A phenylalanine on a loop of the target, a UPF0033 domain-containing protein, is the landmark of this site. Around it lie an aspartate, a stretch of strands, and further loops rich in charged residues. The binder is a nanobody, numbered sequentially along its chain. All structures and outcomes here come from a computational model, so they are plausible predictions that no experiment has checked.

The target: MGNQDIKADETLDAFGLLCPIPIHLTDKRIREMKPGAILEVISDDDGIVKDMPAWCKSTGHKILSYKADSGLHKFYIRKQS

The starting nanobody: QVQLVETGGGLVQAGGSLRLSCAASGNISSFYLIGWFRQAPGKQRELVAAIIRGDRTVYADSVKGRFTISRDNTKGSVYLQMNSLKPEDTAVYYCAAMTPGSSRTLLDYWGRGTQVTVSS

This is the structural model for those sequences.
Amino acid sequence: MGNQDIKADETLDAFGLLCPIPIHLTDKRIREMKPGAILEVISDDDGIVKDMPAWCKSTGHKILSYKADSGLHKFYIRKQS
Amino acid sequence: QVQLVETGGGLVQAGGSLRLSCAASGNISSFYLIGWFRQAPGKQRELVAAIIRGDRTVYADSVKGRFTISRDNTKGSVYLQMNSLKPEDTAVYYCAAMTPGSSRTLLDYWGRGTQVTVSS
């Protein structure tokens, strides 16, 4: 269960962008997706580690998975509504 | 089945240049990201430069203006031209690649690494 591979419906490239820009782009993209769809967000900004969970809590969207490696961050976010 | 092999590392004096090469055994265009990462003694591994979705390039702030990533689709190779090298650039440099759309790992393929040592 913990190692289940989750497939994303779309991928958002936020490389080279500092927060809050990756969050704004995530918000814009998710608004265009159907409820239940999964967005993969990829970032090289450490600020996303704090800002993405906060944004998800504020909006009600769910973080399904988070991976970090070598200064990169990958979030899987399910649109709730 | 994908293999990444780095070459071009070595010892160089500060201010010098090196060119790293990464030979990939697969179609480079199929990767979401292919690029260079480095790990200095006692430090976390970090992104240096990468090519994303074909032609978009990104660089760590510490190397902007000094390093250039490029690729040769005919040879299936990715290069890192490193100019104006500093002792702080001393590290093992790795070629790594990411395929899109899977939550199991972030970076799916790694080379063995090549040592770059910059003497002061």

At the outset, the binder's Leu33, Ile52, Arg56 and Val58 gather around the target's Phe15. Its CDR3 loop runs past the target's Asp5, Lys74 and Tyr76, while its framework meets the target's Asp69, Ser70 and Leu72. Every edit is made in the binder, on the best design so far.

## Round 1: Arg56 and Ser103

Take p.Arg56Tyr with p.Ser103Val: good idea or bad idea for binding? Bad idea, as predicted affinity falls sharply.

In CDR2, Arg56 forms a salt bridge with the target's Asp13 and hydrogen-bonds to the backbone of Phe15. In CDR3, Ser103 hydrogen-bonds to the target's Asp5, Ile6 and Tyr76. Tyrosine lacks the charge and valine the hydroxyl, but the variant cannot be placed reliably, and we cannot divide the blame.

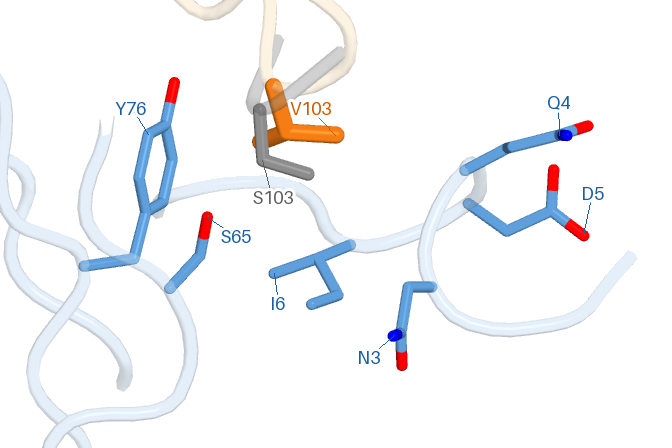
Close-up of p.Ser103Val near the target's Asp5, Ile6 and Tyr76, with the old side chain gray, the new one orange and target residues blue. These views use one predicted model apiece and draw its polar contacts as dashes; the discussion ignores those that don't recur across predictions.

## Round 2: Leu106

Does p.Leu106Glu make the nanobody a weaker binder? Yes, much weaker, the model predicts.

Leu106, in CDR3, rests against the target's Lys67 to Asp69 and Leu72 to Lys74. With glutamate, no dependable binding arrangement emerges. The lysines might seem to invite an acid, but it probably pays for being partly buried, and so close to the target's Asp69.

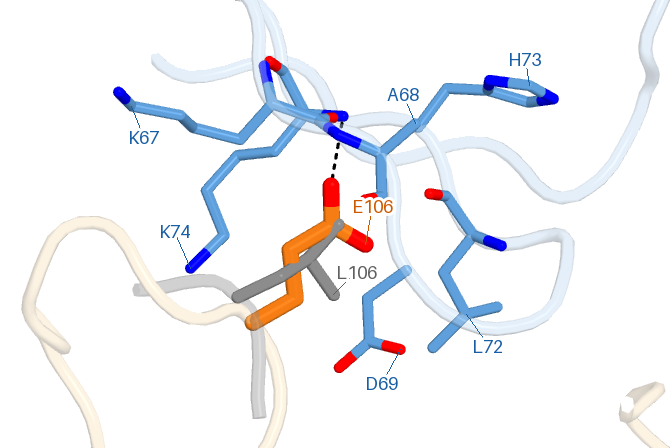
The p.Leu106Glu edit beside the target's Lys67, Asp69, Leu72 and Lys74.

## Round 3: Ser102 and Arg104

Suppose a colleague thinks p.Ser102Lys with p.Arg104Glu binds more poorly than the best design so far. Does the prediction agree? It does, by a wide margin.

In CDR3, Ser102 hydrogen-bonds to the target's Asp5 and, through its backbone, to Lys74 and Tyr76. Arg104 lies against that same aspartate. The variant docks differently, with Lys102 finding no lasting partner and Glu104 just grazing the target's Pro20. Crowding by lysine or repulsion of glutamate could be responsible.

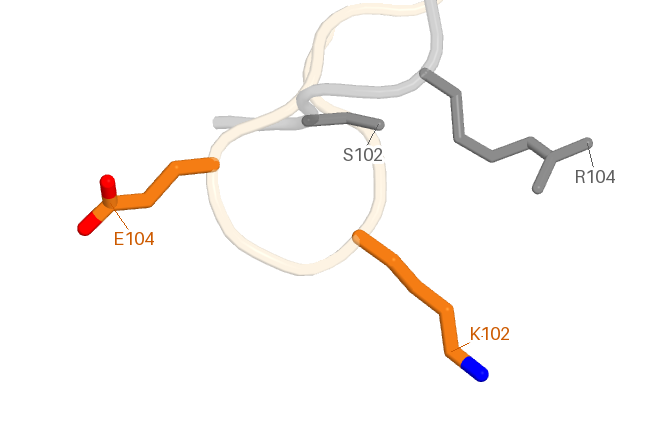
The p.Ser102Lys and p.Arg104Glu edits, with the old binder overlaid on the new pose and no target residue near enough to draw.

## Round 4: Arg56

If we introduce p.Arg56Gly, does binding go down? Yes, computed binding drops steeply.

Glycine removes the side chain that pairs with the target's Asp13 and both touches and hydrogen-bonds to Phe15. The model no longer settles on a complex. Since this edit comes alone, we can infer that the arginine is an important anchor.

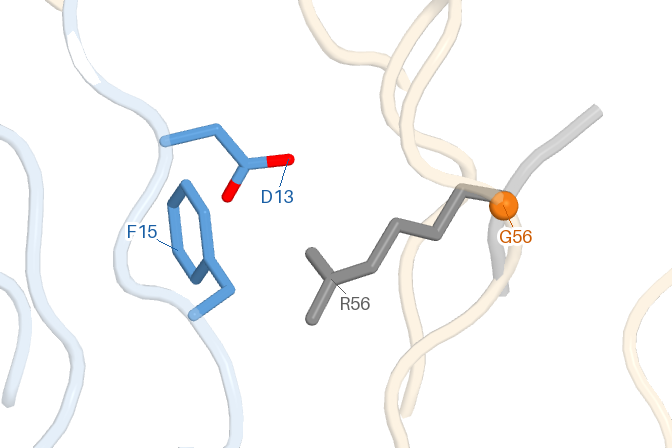
The p.Arg56Gly edit, overlaid on the earlier pose, near the target's Asp13 and Phe15.

## Round 5: Ile52 and Arg56

What do p.Ile52Lys and p.Arg56Trp together do to the bound state? They are predicted to destabilise it.

Trp56 only brushes the target's Phe15 and makes none of arginine's polar bonds. Lys52, also in CDR2, keeps isoleucine's contact with Phe15 and adds a salt bridge to the target's Asp13. Elsewhere, the binder's Met98 reaches the target's Lys74, while its Arg45 loses a hydrogen bond to Ser70. The replacement charge may be why this setback is milder than with glycine at 56.

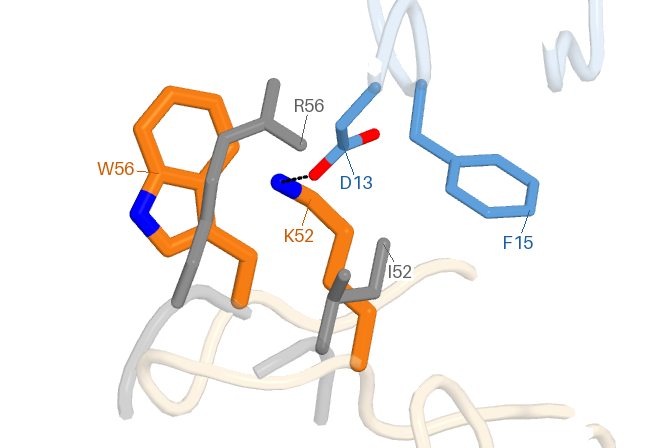
The p.Ile52Lys and p.Arg56Trp edits beside the target's Asp13 and Phe15.

## Round 6: Ser103

Is binding gained or reduced with p.Ser103Leu? Greatly reduced, according to the model.

Leucine still lies against the target's Ile6 and Tyr76, and it adds contact with Ser65 and a backbone hydrogen bond to Lys67. Yet serine's hydrogen bonds to the target's Asp5, Ile6 and Tyr76 all vanish. Extra greasy surface seems a poor exchange for a small residue that fits a polar network.

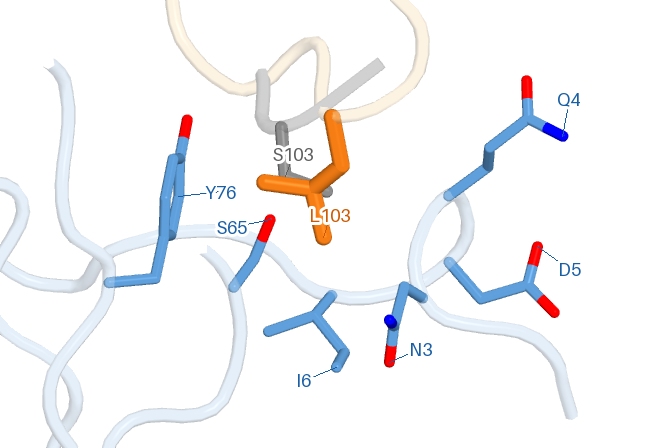
The p.Ser103Leu edit among the target's Asp5, Ile6, Ser65 and Tyr76.

## Round 7: Leu107

How about p.Leu107Phe: good idea or bad? Bad, since predicted binding drops.

Leu107, in CDR3, touches the target's Asp69. Phenylalanine keeps that contact and extends to the target's Leu72, but the binder's framework Phe37 loses its own contact with Leu72. The larger ring may simply displace a neighbour that was already doing the job.

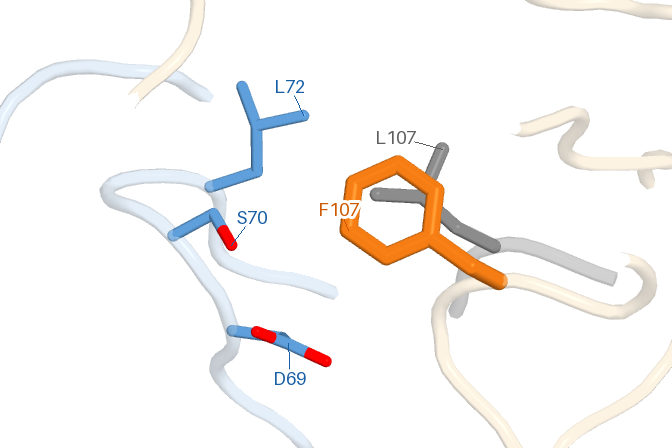
The p.Leu107Phe edit near the target's Asp69, Ser70 and Leu72.

## Round 8: Gly101 and Leu107

Do p.Gly101Leu and p.Leu107Glu make a weaker binder? Yes, far weaker in the prediction.

The backbone of Gly101, in CDR3, hydrogen-bonds to the target's Glu40, and Leu107 sits by its Asp69. The variant adopts another pose, in which neither new residue holds on to the target. Bulk at 101 and an acid facing an acid at 107 are both plausible causes.

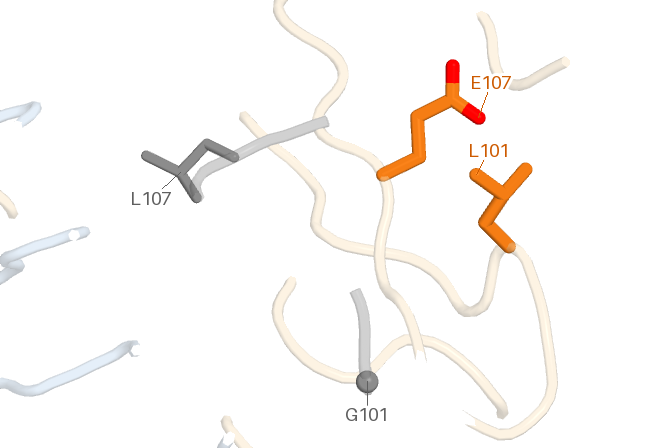
The p.Gly101Leu and p.Leu107Glu edits, with the old binder overlaid on the new pose and no target residue within drawing range.

## Round 9: Ser102

Would our colleague be right to expect poorer binding from p.Ser102Pro? Yes, the computed loss is large.

The model finds no trustworthy pose. Proline has no hydroxyl to offer the target's Asp5 and no backbone NH, and its ring restricts the loop. Any of these could upset the bonding that serine provides, including the backbone links to the target's Lys74 and Tyr76.

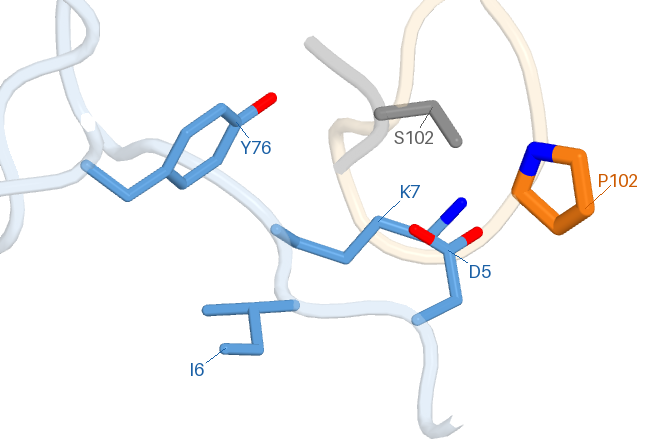
The p.Ser102Pro edit, overlaid on the earlier pose, near the target's Asp5, Lys7 and Tyr76.

## Round 10: Ser102 and Leu107

If we bring in p.Ser102Tyr and p.Leu107Thr, does binding go down? Yes, it is predicted to fall a long way.

The variant's placement is too uncertain to read contacts from. Tyrosine carries its hydroxyl much farther out than serine, perhaps overshooting the target's Asp5, while threonine offers less nonpolar surface than leucine beside the target's Asp69. Their effects cannot be separated.

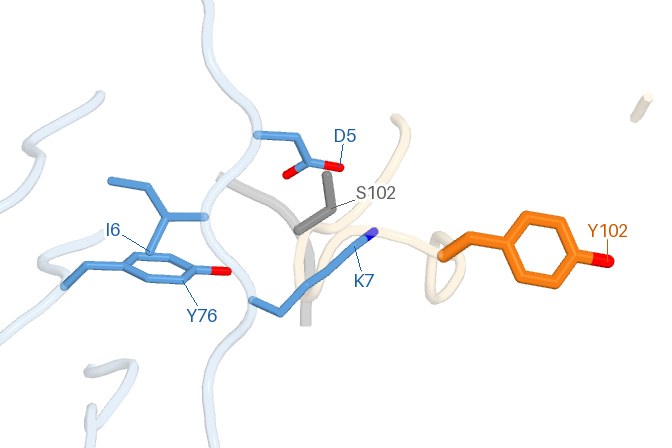
The p.Ser102Tyr edit, overlaid on the earlier pose, beside the target's Asp5, Ile6 and Tyr76.

## Round 11: Gly101

How does p.Gly101Val affect the bound state? The modelled complex is strongly destabilised.

Glycine's backbone bond to the target's Glu40 goes, and valine makes no stable contact in its place. The whole binder shifts, so its Phe37 leaves the target's Ser70 and Leu72, and its Arg45 loses the salt bridge to Asp69. As with leucine earlier, the loop may lack room for a side chain here, or need a bend that glycine makes easily.

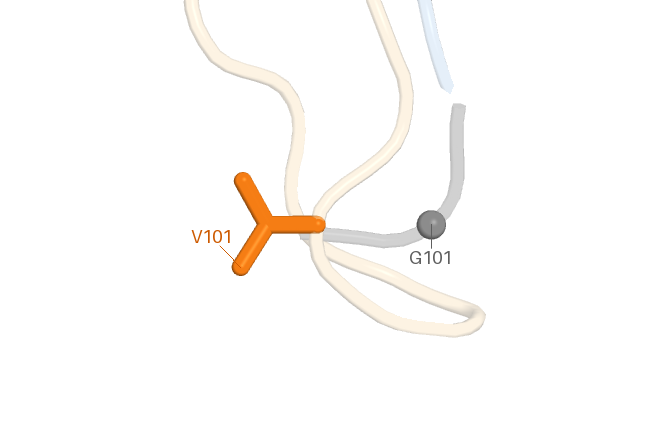
The p.Gly101Val edit, with the old binder overlaid on the new pose and no target residue close enough to show.

## Round 12: Tyr32

Is binding gained or reduced with p.Tyr32Phe? Gained, the model predicts, and this becomes the best design so far.

Tyr32, in CDR1, lies on the target's Thr11 and Ile42. Phenylalanine keeps both and also reaches Asp13 and Phe15. Meanwhile, the binder's Gly101 gains a backbone-to-backbone hydrogen bond with the target's Ala8. The hydroxyl had no evident bonding partner on the target, so removing it probably lets the ring settle more snugly.

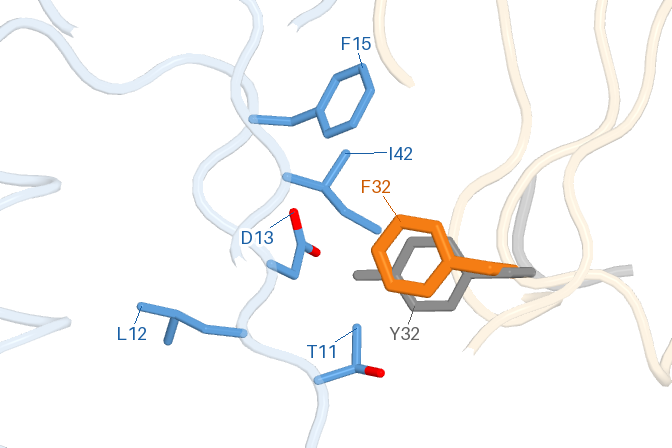
The p.Tyr32Phe edit among the target's Thr11, Asp13, Phe15 and Ile42.

## Round 13: Leu106

With Phe32 carried forward, is p.Leu106Gln a good idea or a bad one? A bad one, with a large fall in predicted affinity.

Glutamine keeps leucine's contacts with the target's Lys67, Ala68, Asp69 and Lys74, but gives up packing against Leu72 and His73, hydrogen-bonding to the Leu72 backbone instead. The binder's Gly101 also loses a backbone bond to the target's Tyr76. Since both glutamine and glutamate fare badly, polarity itself seems unwelcome here.

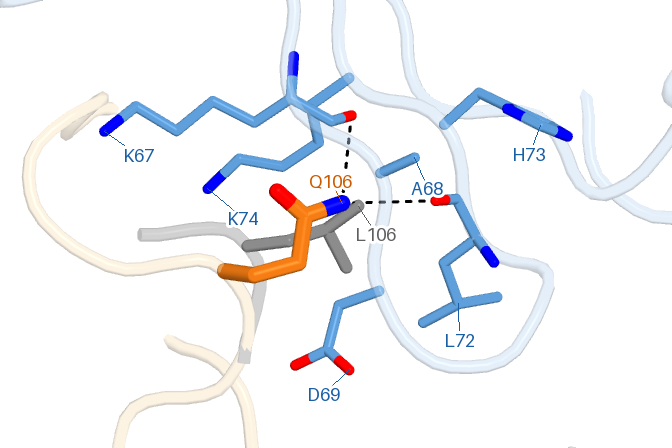
The p.Leu106Gln edit beside the target's Lys67, Asp69, Leu72 and His73.

## Round 14: Phe32

Does p.Phe32Gly weaken the binder? Yes, predicted binding is weaker.

The ring spans the target's Thr11, Asp13, Phe15 and Ile42, whereas glycine keeps no consistent contact. This suggests that the gain from phenylalanine involves more than shedding a hydroxyl: the ring's own packing is worth having.

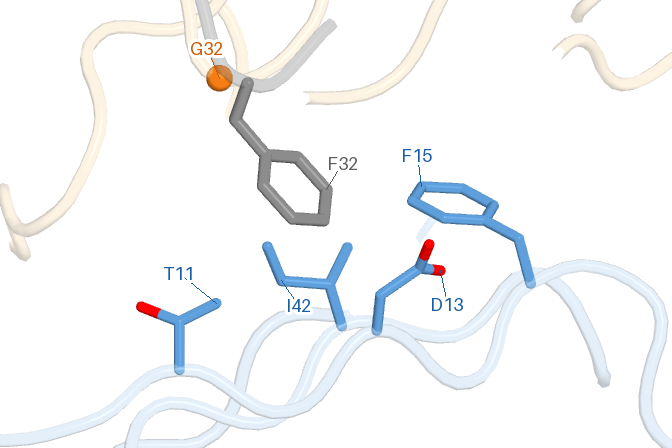
The p.Phe32Gly edit facing the target's Thr11, Asp13, Phe15 and Ile42.

## Round 15: Leu106 and Leu107

Our colleague suspects that p.Leu106Trp with p.Leu107Lys binds more poorly. Is that so? In the model it is, and markedly.

No convincing complex forms. Tryptophan may be too large for leucine's place between the target's Lys67 and Lys74. Lysine could in principle pair with the target's Asp69, which Leu107 touches, but we see no sign of a rescue and cannot judge either edit alone.

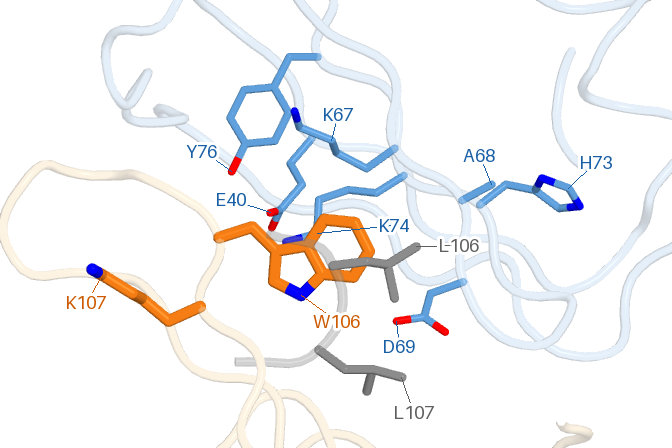
The p.Leu106Trp and p.Leu107Lys edits, overlaid on the earlier pose, near the target's Lys67, Asp69 and Lys74.

## Round 16: Ser102

If we try p.Ser102Asp, does binding go down? Yes, the predicted drop is severe.

Again the model cannot position the binder with confidence. Serine can donate a hydrogen bond to the target's Asp5, whereas another aspartate would be expected to repel it. Given the results with proline, lysine and tyrosine, the position likely needs small size and a hydrogen-bond donor together.

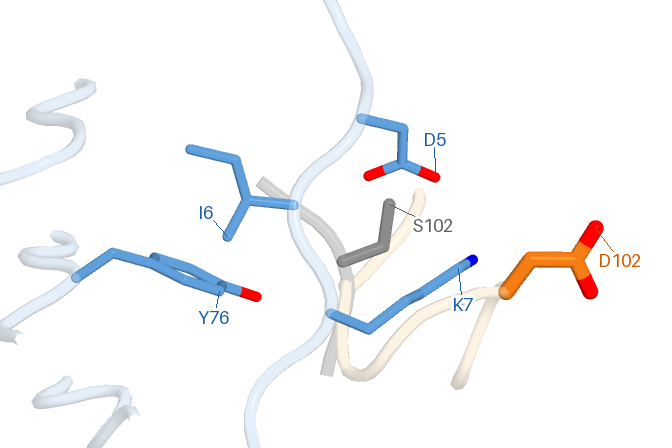
The p.Ser102Asp edit, overlaid on the earlier pose, near the target's Asp5 and Lys7.

## Round 17: Pro100 and Leu106

What is the impact of p.Pro100Ser with p.Leu106Val on the bound state? It is predicted to be stabilised, and both edits join the best design so far.

In CDR3, Pro100 skims the target's Thr11 and Glu40, and serine does likewise, also grazing Ile42. Val106 stays against the target's Lys67 to Asp69 and Leu72 but releases His73 and Lys74. The binder's Thr99 gains a backbone hydrogen bond to the target's Lys74, while its Phe32 loses Thr11 and its Gly101 loses the bond to Tyr76.

These exchanges do not clearly explain the gain. A freer backbone or a more compact hydrophobic side chain might help the loop sit, but neither edit is tested alone.

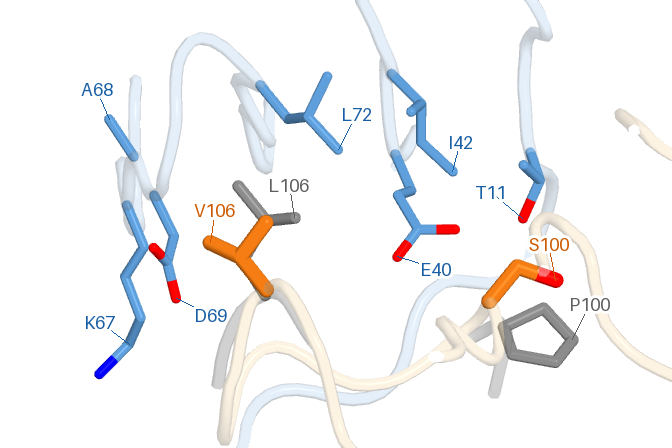
The p.Pro100Ser and p.Leu106Val edits near the target's Thr11, Glu40, Ile42, Lys67 and Leu72.

## Round 18: Val58 and Ser102

Is binding gained or reduced with p.Val58Met and p.Ser102Tyr? Heavily reduced, by the model's estimate.

Val58, in CDR2, presses on the target's Phe15, and Ser102 still bonds to its Asp5, Lys74 and Tyr76. The variant has no reliable pose. Tyrosine is the likelier culprit, since every variant lacking Ser102 fares badly, but the longer methionine is not cleared.

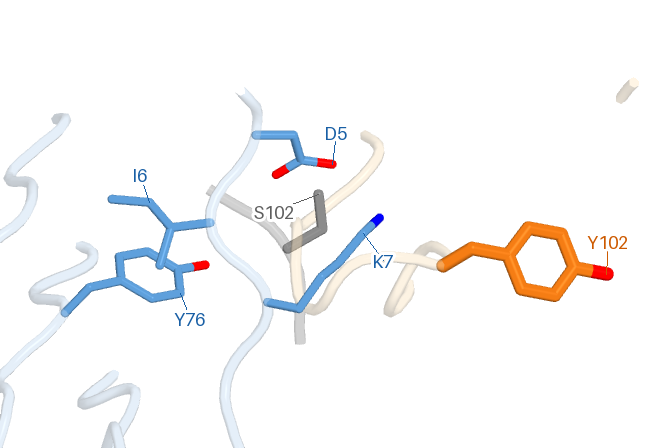
The p.Ser102Tyr edit, overlaid on the earlier pose, near the target's Asp5, Lys7 and Tyr76.

## What the target wants

The best design overall comes from round 17 and carries p.Tyr32Phe, p.Pro100Ser and p.Leu106Val. It is predicted to bind far better than the starting nanobody, with a confidently modelled interface.

Its sequence: QVQLVETGGGLVQAGGSLRLSCAASGNISSFFLIGWFRQAPGKQRELVAAIIRGDRTVYADSVKGRFTISRDNTKGSVYLQMNSLKPEDTAVYYCAAMTSGSSRTVLDYWGRGTQVTVSS

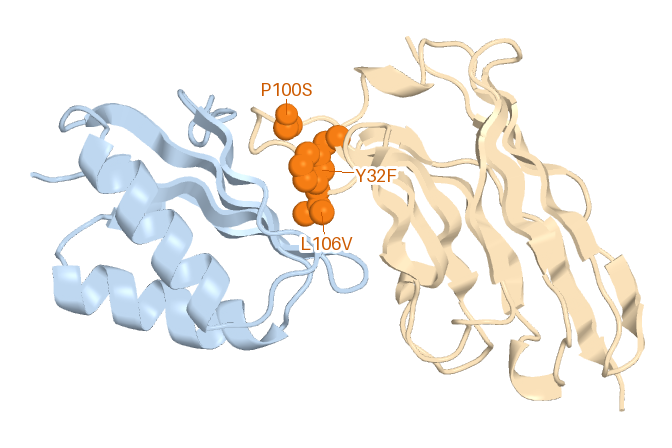
The whole final complex, with the target pale blue, the binder pale orange and the side chains that differ from the start as orange spheres.

Around the target's Phe15, the predictions favor a nonpolar cradle, formed by the binder's Phe32, Leu33, Leu47, Ile52 and Val58, with phenylalanine preferred to tyrosine or glycine at 32. Next to it, the target's Asp13 calls for positive charge. Keep the binder's Arg56, which Arg53 joins in the final model.

In CDR3, the predictions favor the small residues Gly101, Ser102 and Ser103, whose hydrogen bonds reach the target's Asp5, Ile6, Ala8, Glu40, Lys74 and Tyr76. Much of this grip comes from the backbone, so avoid adding bulk or charge there.

Near the target's Asp69 and Leu72, they favor a modest aliphatic residue at binder position 106, either leucine or valine accompanied by Ser100, and leucine at 107. The framework's Phe37 and Arg45, never edited, support this end. Avoid polar side chains at 106, and be wary of large rings at either position.